# A nanobody against a phosphopantetheine-binding protein

The target is a phosphopantetheine-binding protein from Gammaproteobacteria, or possibly one domain of it. Its binding site spans helices and loops, with the hydrophobic side chains of methionine, phenylalanine and leucine lying among acidic residues, a serine and an arginine.

Target sequence: MNNNEIKALILEELSNIAPEIEADDVPDDQDMREALELDSMDFLNLVIAVSKRTQIVIPEADYAKVLTLNAMISYIMNHA

Starting nanobody (VHH): QVQLVESGGGLVQAGGSLRLSCAASGSTFSLNNVGWYRQAPGKQRELVAAILEGFPPGYADSVKGRFTLSRDNAKNTVYLQMNSLKPEDTAVYYCNVLAPDGYWGQGTQVTVSS

Modelled complex:
Amino acid sequence: MNNNEIKALILEELSNIAPEIEADDVPDDQDMREALELDSMDFLNLVIAVSKRTQIVIPEADYAKVLTLNAMISYIMNHA
Amino acid sequence: QVQLVESGGGLVQAGGSLRLSCAASGSTFSLNNVGWYRQAPGKQRELVAAILEGFPPGYADSVKGRFTLSRDNAKNTVYLQMNSLKPEDTAVYYCNVLAPDGYWGQGTQVTVSS
Repeated sequence: MNNNEIKALILEELSNIAPEIEADDVPDDQDMREALELDSMDFLNLVIAVSKRTQIVIPEADYAKVLTLNAMISYIMNHA
Repeated sequence: QVQLVESGGGLVQAGGSLRLSCAASGSTFSLNNVGWYRQAPGKQRELVAAILEGFPPGYADSVKGRFTLSRDNAKNTVYLQMNSLKPEDTAVYYCNVLAPDGYWGQGTQVTVSS
């Protein structure tokens, strides 16, 4: 998968988790906790869904490394 | 590998309360990130509550206002306080730090009689 495909995947899963979130409103480099007001359940569901679709494991130890949209994309690209 | 142990289940009448505990067994890992799941017979396992470091706690709509997460860092334990229990809350409850390297324990049975 390329960067654009991974980004679209993440945005789709964000919309599934929080339907009020529009793709155009998701910042690339802002912490999703602040920008999107995600709670613990939202973030956990996102990581699970992204890991399932990409086949890339995001272990708990790495959750702090995937807090922005671009950071999550880069993580998936670097571990593919 | 971290092994989480659930406890605190039991039989309770509708409207009653139970407090479940999630503790790490022999672990070097801190219990900072925990999800609570439940599975009723014939149903898929569902996430009902989660507490992750740096995020507010989150709850499924079916349990909001009735279930509350708390953490005791000194005991490395996460609690799920379940109030106003209903027969549909009957399930085996599991805690997990989650997929794909999550480890499922045996769970703790919660049975709510009408």

Residues are numbered sequentially along each chain, not by an antibody scheme. All structures and binding effects described here are computed, and none is measured.

At the start, the binder's CDR2 loop makes most of the contacts. Its L52 and P56 hydrogen-bond to target S40 through their backbones, while F55 rests against target R33, L38, D39, S40, F43 and L67. Binder L47 and L98 meet target L44, and binder N33 hydrogen-bonds to target E60. Every substitution is in the binder, and each trial is built on and compared with the best design so far.

## The CDR3 periphery and the CDR2 loop

Trial 1, D101N, leaves predicted binding about the same. Neither the aspartate nor the asparagine makes steady contact with the target, so this CDR3 charge seems to matter little. Binder L52 loses its contact with target L44 at no evident cost, and the starting design stays.

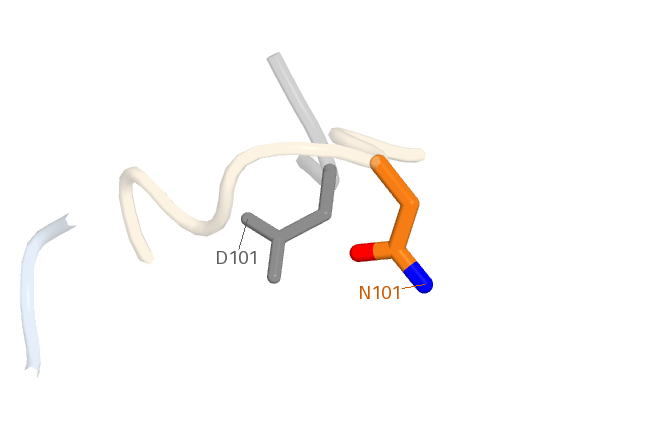
D101N, with the old binder laid onto the new pose and no target residue near enough to draw; close-ups show old side chains in gray, new ones in orange and target residues in blue. Here and below, any dashes link polar atoms that lie close in one sampled model; a bond that most other predictions lack is treated as absent in the text.

Trial 2, P56L, also makes no appreciable difference to predicted binding and is not kept. Leucine gives up the proline's packing against target D39, and binder L52 again leaves target L44, but the backbone hydrogen bonds from position 56 to target S40 survive. These bonds evidently do not need the proline ring.

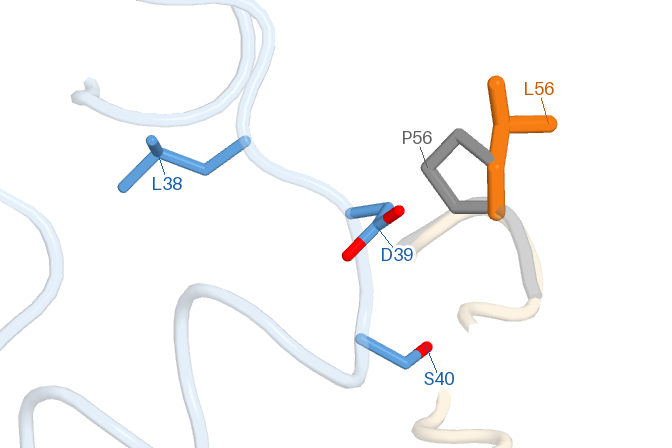
P56L beside target L38, D39 and S40.

With F55H, trial 3 is predicted to bind worse, and F55 stays. The phenylalanine lies across a broad patch that includes target F43 and L67. Histidine is also aromatic, but smaller and more polar, and probably suits those hydrophobic neighbors less well. The variant has no reliable pose from which to read new contacts.

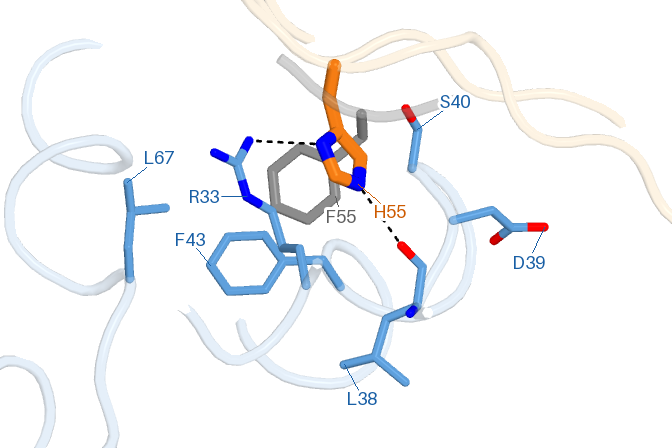
F55H among target R33, L38, D39, S40, F43 and L67.

Trial 4, P56R+P57S, is predicted to bind better and becomes the best design so far. R56 keeps the packing on target D39 and the backbone pairing with S40, and adds a hydrogen bond to the backbone of target E37. A long, positive side chain plausibly suits this acidic loop. Position 57 only grazes the target before and after, but the surrounding contacts shift: backbone bonds to S40 appear at binder A50 and G58 and disappear at L52. This trial cannot divide the credit between its substitutions.

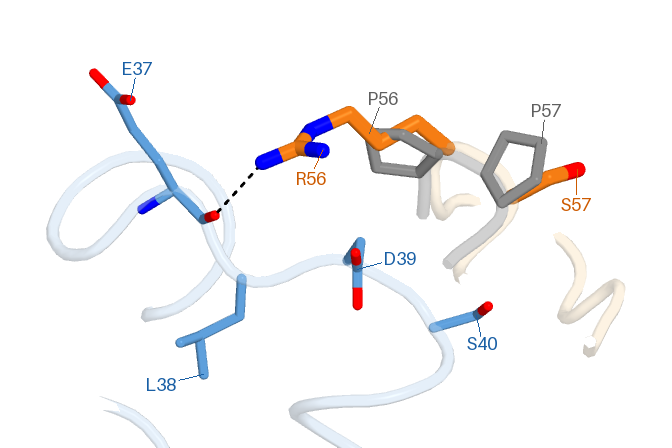
P56R+P57S beside target E37, L38, D39 and S40.

## Around target L44 and E60, and back to CDR2

Trial 5, L98I, is predicted to bind better, and the isoleucine is carried forward. Both isomers pack against target L44 from CDR3, but with isoleucine present, binder L52 regains its own contact with L44. Branching closer to the backbone may give a snugger fit with no change in size or polarity.

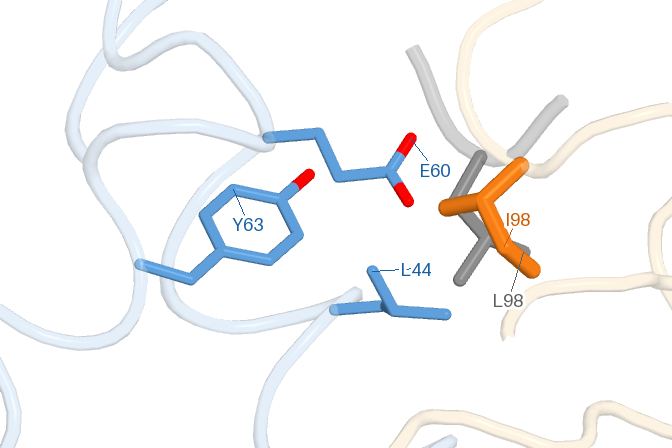
L98I near target L44, E60 and Y63.

The N33K+A50H design of trial 6 is predicted to bind far worse and is dropped. Beforehand, binder N33 hydrogen-bonds to target E60, and the backbone of binder A50 to target S40. Afterward, no pose can be trusted. Lysine might seem a natural partner for E60, but it is much longer than asparagine, and histidine may crowd the space alanine occupies. Either could be responsible.

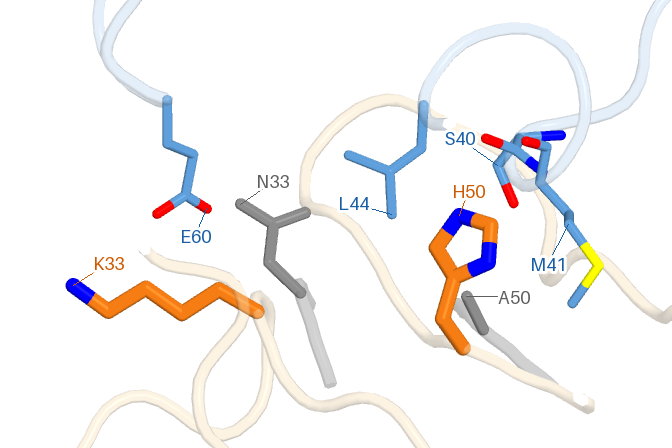
N33K+A50H with target S40, M41, L44 and E60.

Trial 7 combines F55H+R56K+A99Y and is predicted to bind worse, so none of these is kept. H55 touches target R33 and D39 and hydrogen-bonds to the L38 backbone, but lacks the phenylalanine's packing on S40, F43 and L67. K56 holds D39 and S40 but loses the bond to E37, and binder G54 lets go of target R33. New packing, including binder Y99 against target V57, does not compensate. The blame cannot be assigned, although the lost hydrophobic contacts fit the result for F55H alone.

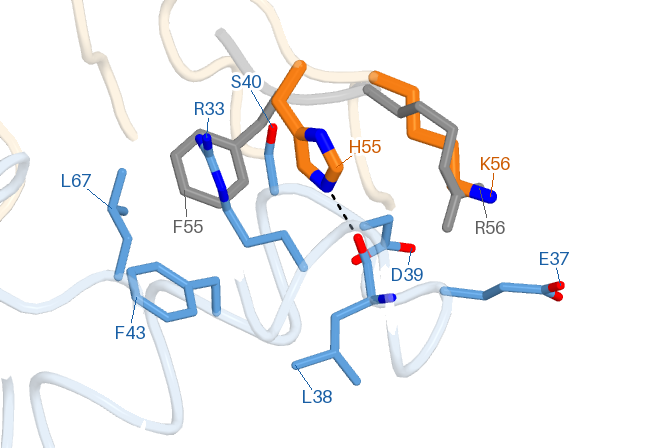
F55H+R56K with target R33, E37, L38, D39, S40, F43 and L67.

In trial 8, N32R+I51N+A99T is predicted to bind better, and all three substitutions are carried forward. The clearest change is in CDR3. Where A99 only brushes target E60, T99 packs against it and hydrogen-bonds through both side chain and backbone, joined by the backbone of binder I98. A small hydroxyl-bearing residue is a good chemical partner for a carboxylate.

Position 32 has no steady contact either way, and position 51 stays at the fringe of target S40. Backbone bonds to S40 are gained at binder L52 and R56 and lost at A50, while L52 leaves target L44. Threonine is a plausible source of the gain, but it is not tested alone.

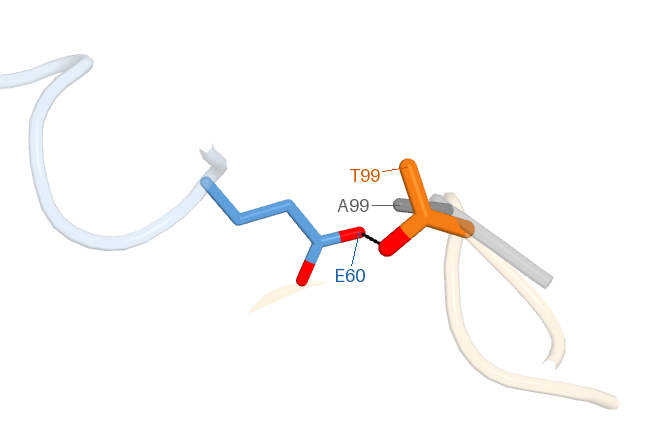
A99T beside target E60.

Trial 9, G58R+I98R, is predicted to bind far worse and is discarded. G58 sits at the edge of target D39, S40 and M41, where arginine may not fit, and I98R puts a charge where a hydrophobic side chain meets target L44. With no dependable pose these remain inferences, but adding positive charge near acidic residues is clearly not enough in itself.

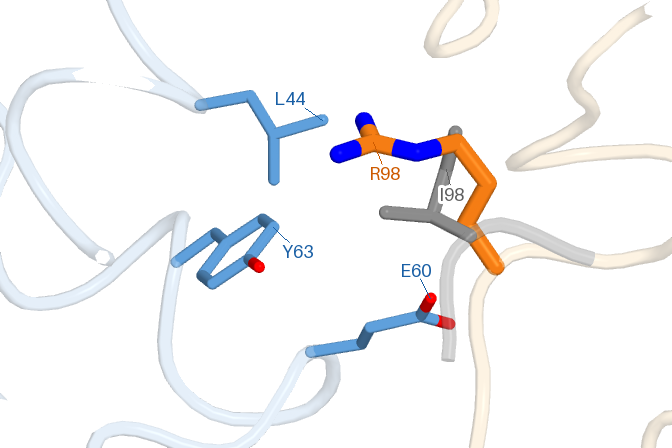
I98R near target L44, E60 and Y63, with the variant laid onto the earlier design's pose.

## The CDR2 residues flanking target S40

Trial 10 restores the original proline with S57P, and the design is predicted to bind worse. Both residues make only glancing contact with target D39 and S40. However, the salt bridge that binder R56 by now forms with D39 disappears, as does the packing of binder T99 on target E60. Serine, which stays, may act indirectly by letting the loop position its neighbor.

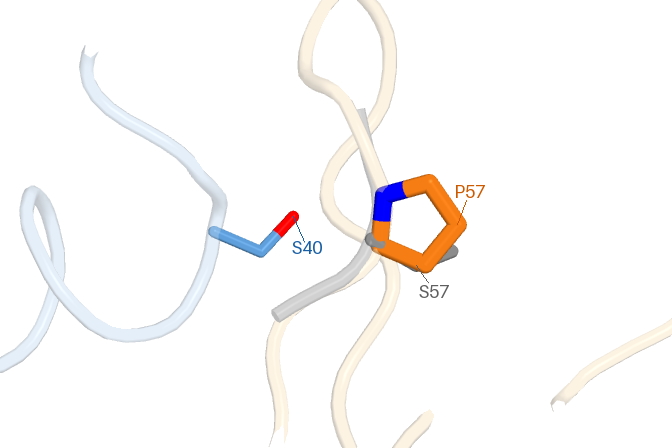
S57P beside target S40.

For A50Y+N51I+S57T, trial 11, the prediction is far worse binding, and the design is set aside. All three original residues lie close to target S40 while scarcely touching it, and the variant finds no convincing pose. Tyrosine is much the largest increase in bulk, so crowding at position 50 is a reasonable but unproven explanation.

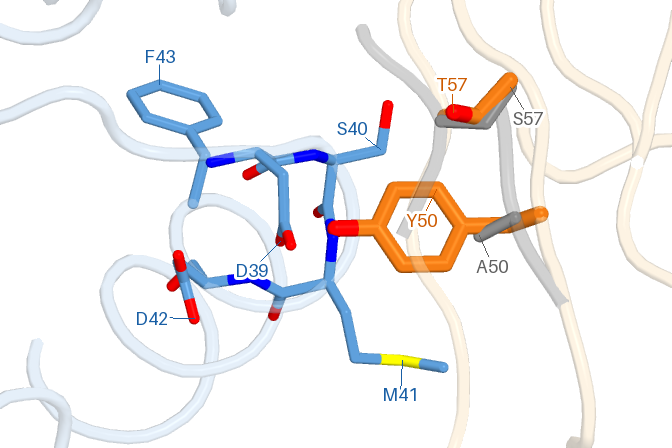
A50Y+S57T near target D39, S40, M41, D42 and F43, with the variant laid onto the earlier design's pose.

Trial 12, N51D+R56K+G58N, is likewise predicted to bind far worse and is not retained. It replaces the arginine that engages target E37, D39 and S40, brings a negative charge toward an acidic surface, and adds a side chain at position 58. Lysine keeps the charge of arginine but lacks its broad hydrogen-bonding group. The pose is too uncertain to show which change matters.

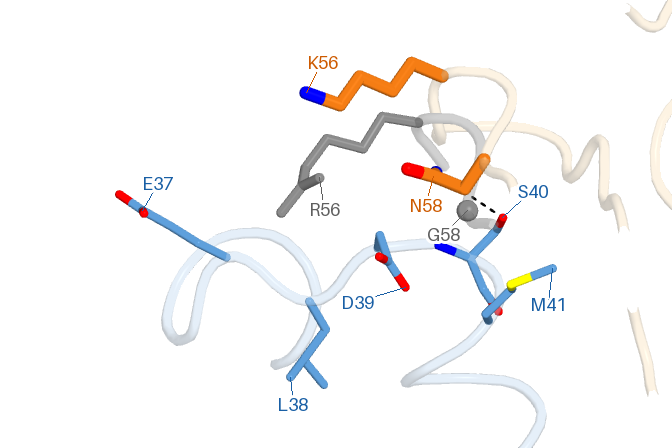
R56K+G58N with target E37, L38, D39, S40 and M41.

A50L+G54R+G58M, in trial 13, gives a design predicted to bind far worse, again without a credible pose, and it is dropped. Binder G54 hydrogen-bonds to target R33 through its backbone, so arginine there could alter the turn and bring like charges together. The other substitutions enlarge small residues facing target S40 and M41. Light contact at such positions need not mean there is room to fill.

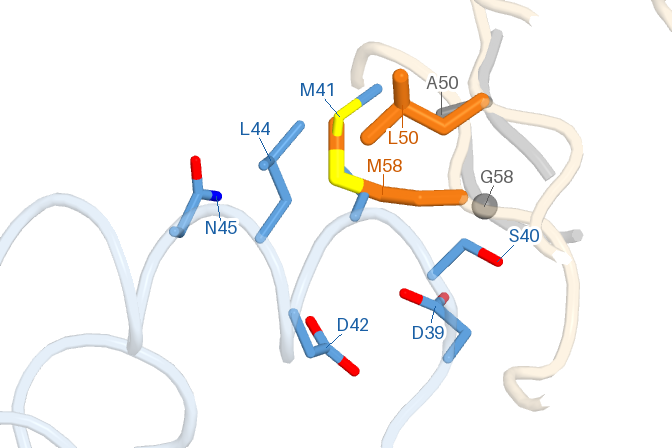
A50L+G58M near target D39, S40, M41, D42, L44 and N45, with the variant laid onto the earlier design's pose.

Trial 14, S57G, is predicted to bind worse, so serine remains. Local contact is as faint as before. Farther off, target E60 loses the backbone bond from binder I98 and the packing of T99, though it regains packing from binder N33. Since both rigid proline and flexible glycine fall short, serine may offer a useful intermediate degree of backbone freedom.

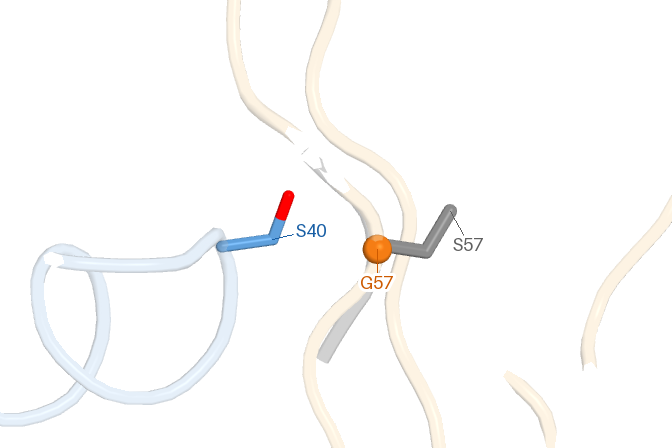
S57G beside target S40.

## The CDR2 turn near target R33 and F43

In trial 15, E53I is predicted to bind better and joins the best design so far. The glutamate only skims target R33, and isoleucine has no steady contact at all. The changes appear at target E60, which gains a salt bridge with binder R32 and packing from N33 while losing the backbone bond from I98. Removing a negative charge may help against this acidic target, or may free R32 to reach E60, but the contacts at position 53 do not explain the gain.

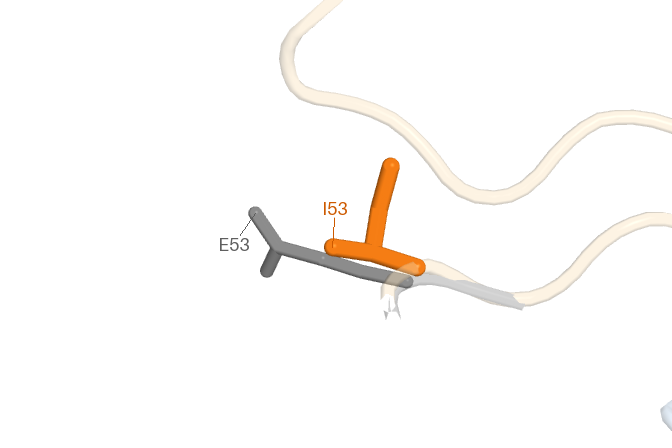
E53I, with no target residue close enough to be drawn.

Trial 16, L52M, is predicted to bind worse, and leucine stays. Both residues pack against target S40, F43 and Y63 and keep the backbone bond to S40, so the contacts offer no explanation. Flexible methionine may pay more to settle into place than compact, branched leucine.

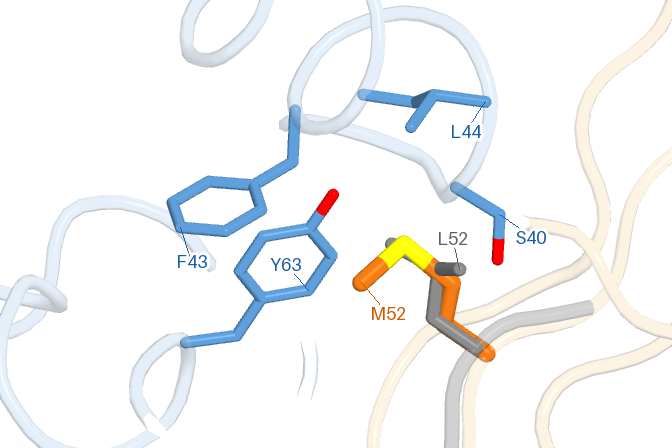
L52M among target S40, F43, L44 and Y63.

Trial 17, F55L+S57A, is predicted to bind far worse, and neither substitution is kept. L55 still touches target R33 and S40 but no longer reaches F43 or L67, and binder G54 loses its bond to R33. A57, like serine, hardly meets the target. Hydrophobicity alone seems insufficient at position 55, although losing the serine may also contribute.

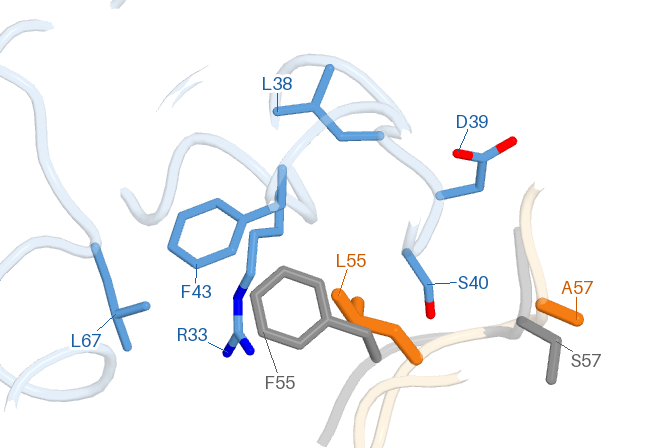
F55L+S57A with target R33, L38, D39, S40, F43 and L67.

## The assembled interface

The best design overall comes from trial 15 and carries N32R+I51N+E53I+P56R+P57S+L98I+A99T. It is predicted to bind far better than the starting nanobody, with a confidently modelled interface.

Final sequence: QVQLVESGGGLVQAGGSLRLSCAASGSTFSLRNVGWYRQAPGKQRELVAANLIGFRSGYADSVKGRFTLSRDNAKNTVYLQMNSLKPEDTAVYYCNVITPDGYWGQGTQVTVSS

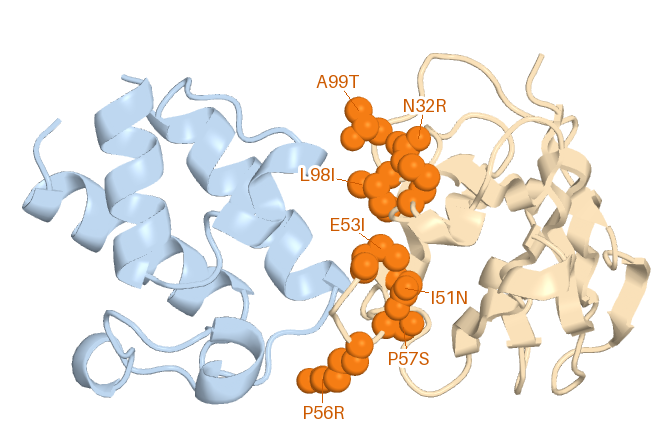
The whole final complex, with the target in pale blue, the binder in pale orange and the side chains that differ from the start as orange spheres.

## What this target wants

The predictions favor a CDR2 backbone that hydrogen-bonds to target S40 through binder positions 52 and 56, and to target R33 through G54. Around it they favor hydrophobic side chains of particular shapes: phenylalanine at binder 55 to reach target F43 and L67, leucine at 52 against F43 and Y63, and isoleucine at 98 against L44. Framework L47 covers target M41.

At the acidic edges, the favored design places binder R56 against target E37 and D39, and surrounds target E60 with binder R32, N33 and T99, although several of these were tested only in combination. Residues with little direct contact also count: serine is preferred to proline or glycine at binder 57, and isoleucine to glutamate at 53.

The predictions argue against histidine at binder 55 and methionine at 52. With less certainty, because the substitutions came in groups, they also discourage leucine at 55, lysine at 33 or 56, arginine at 54 or 98, and above all anything larger than alanine at 50 or glycine at 58.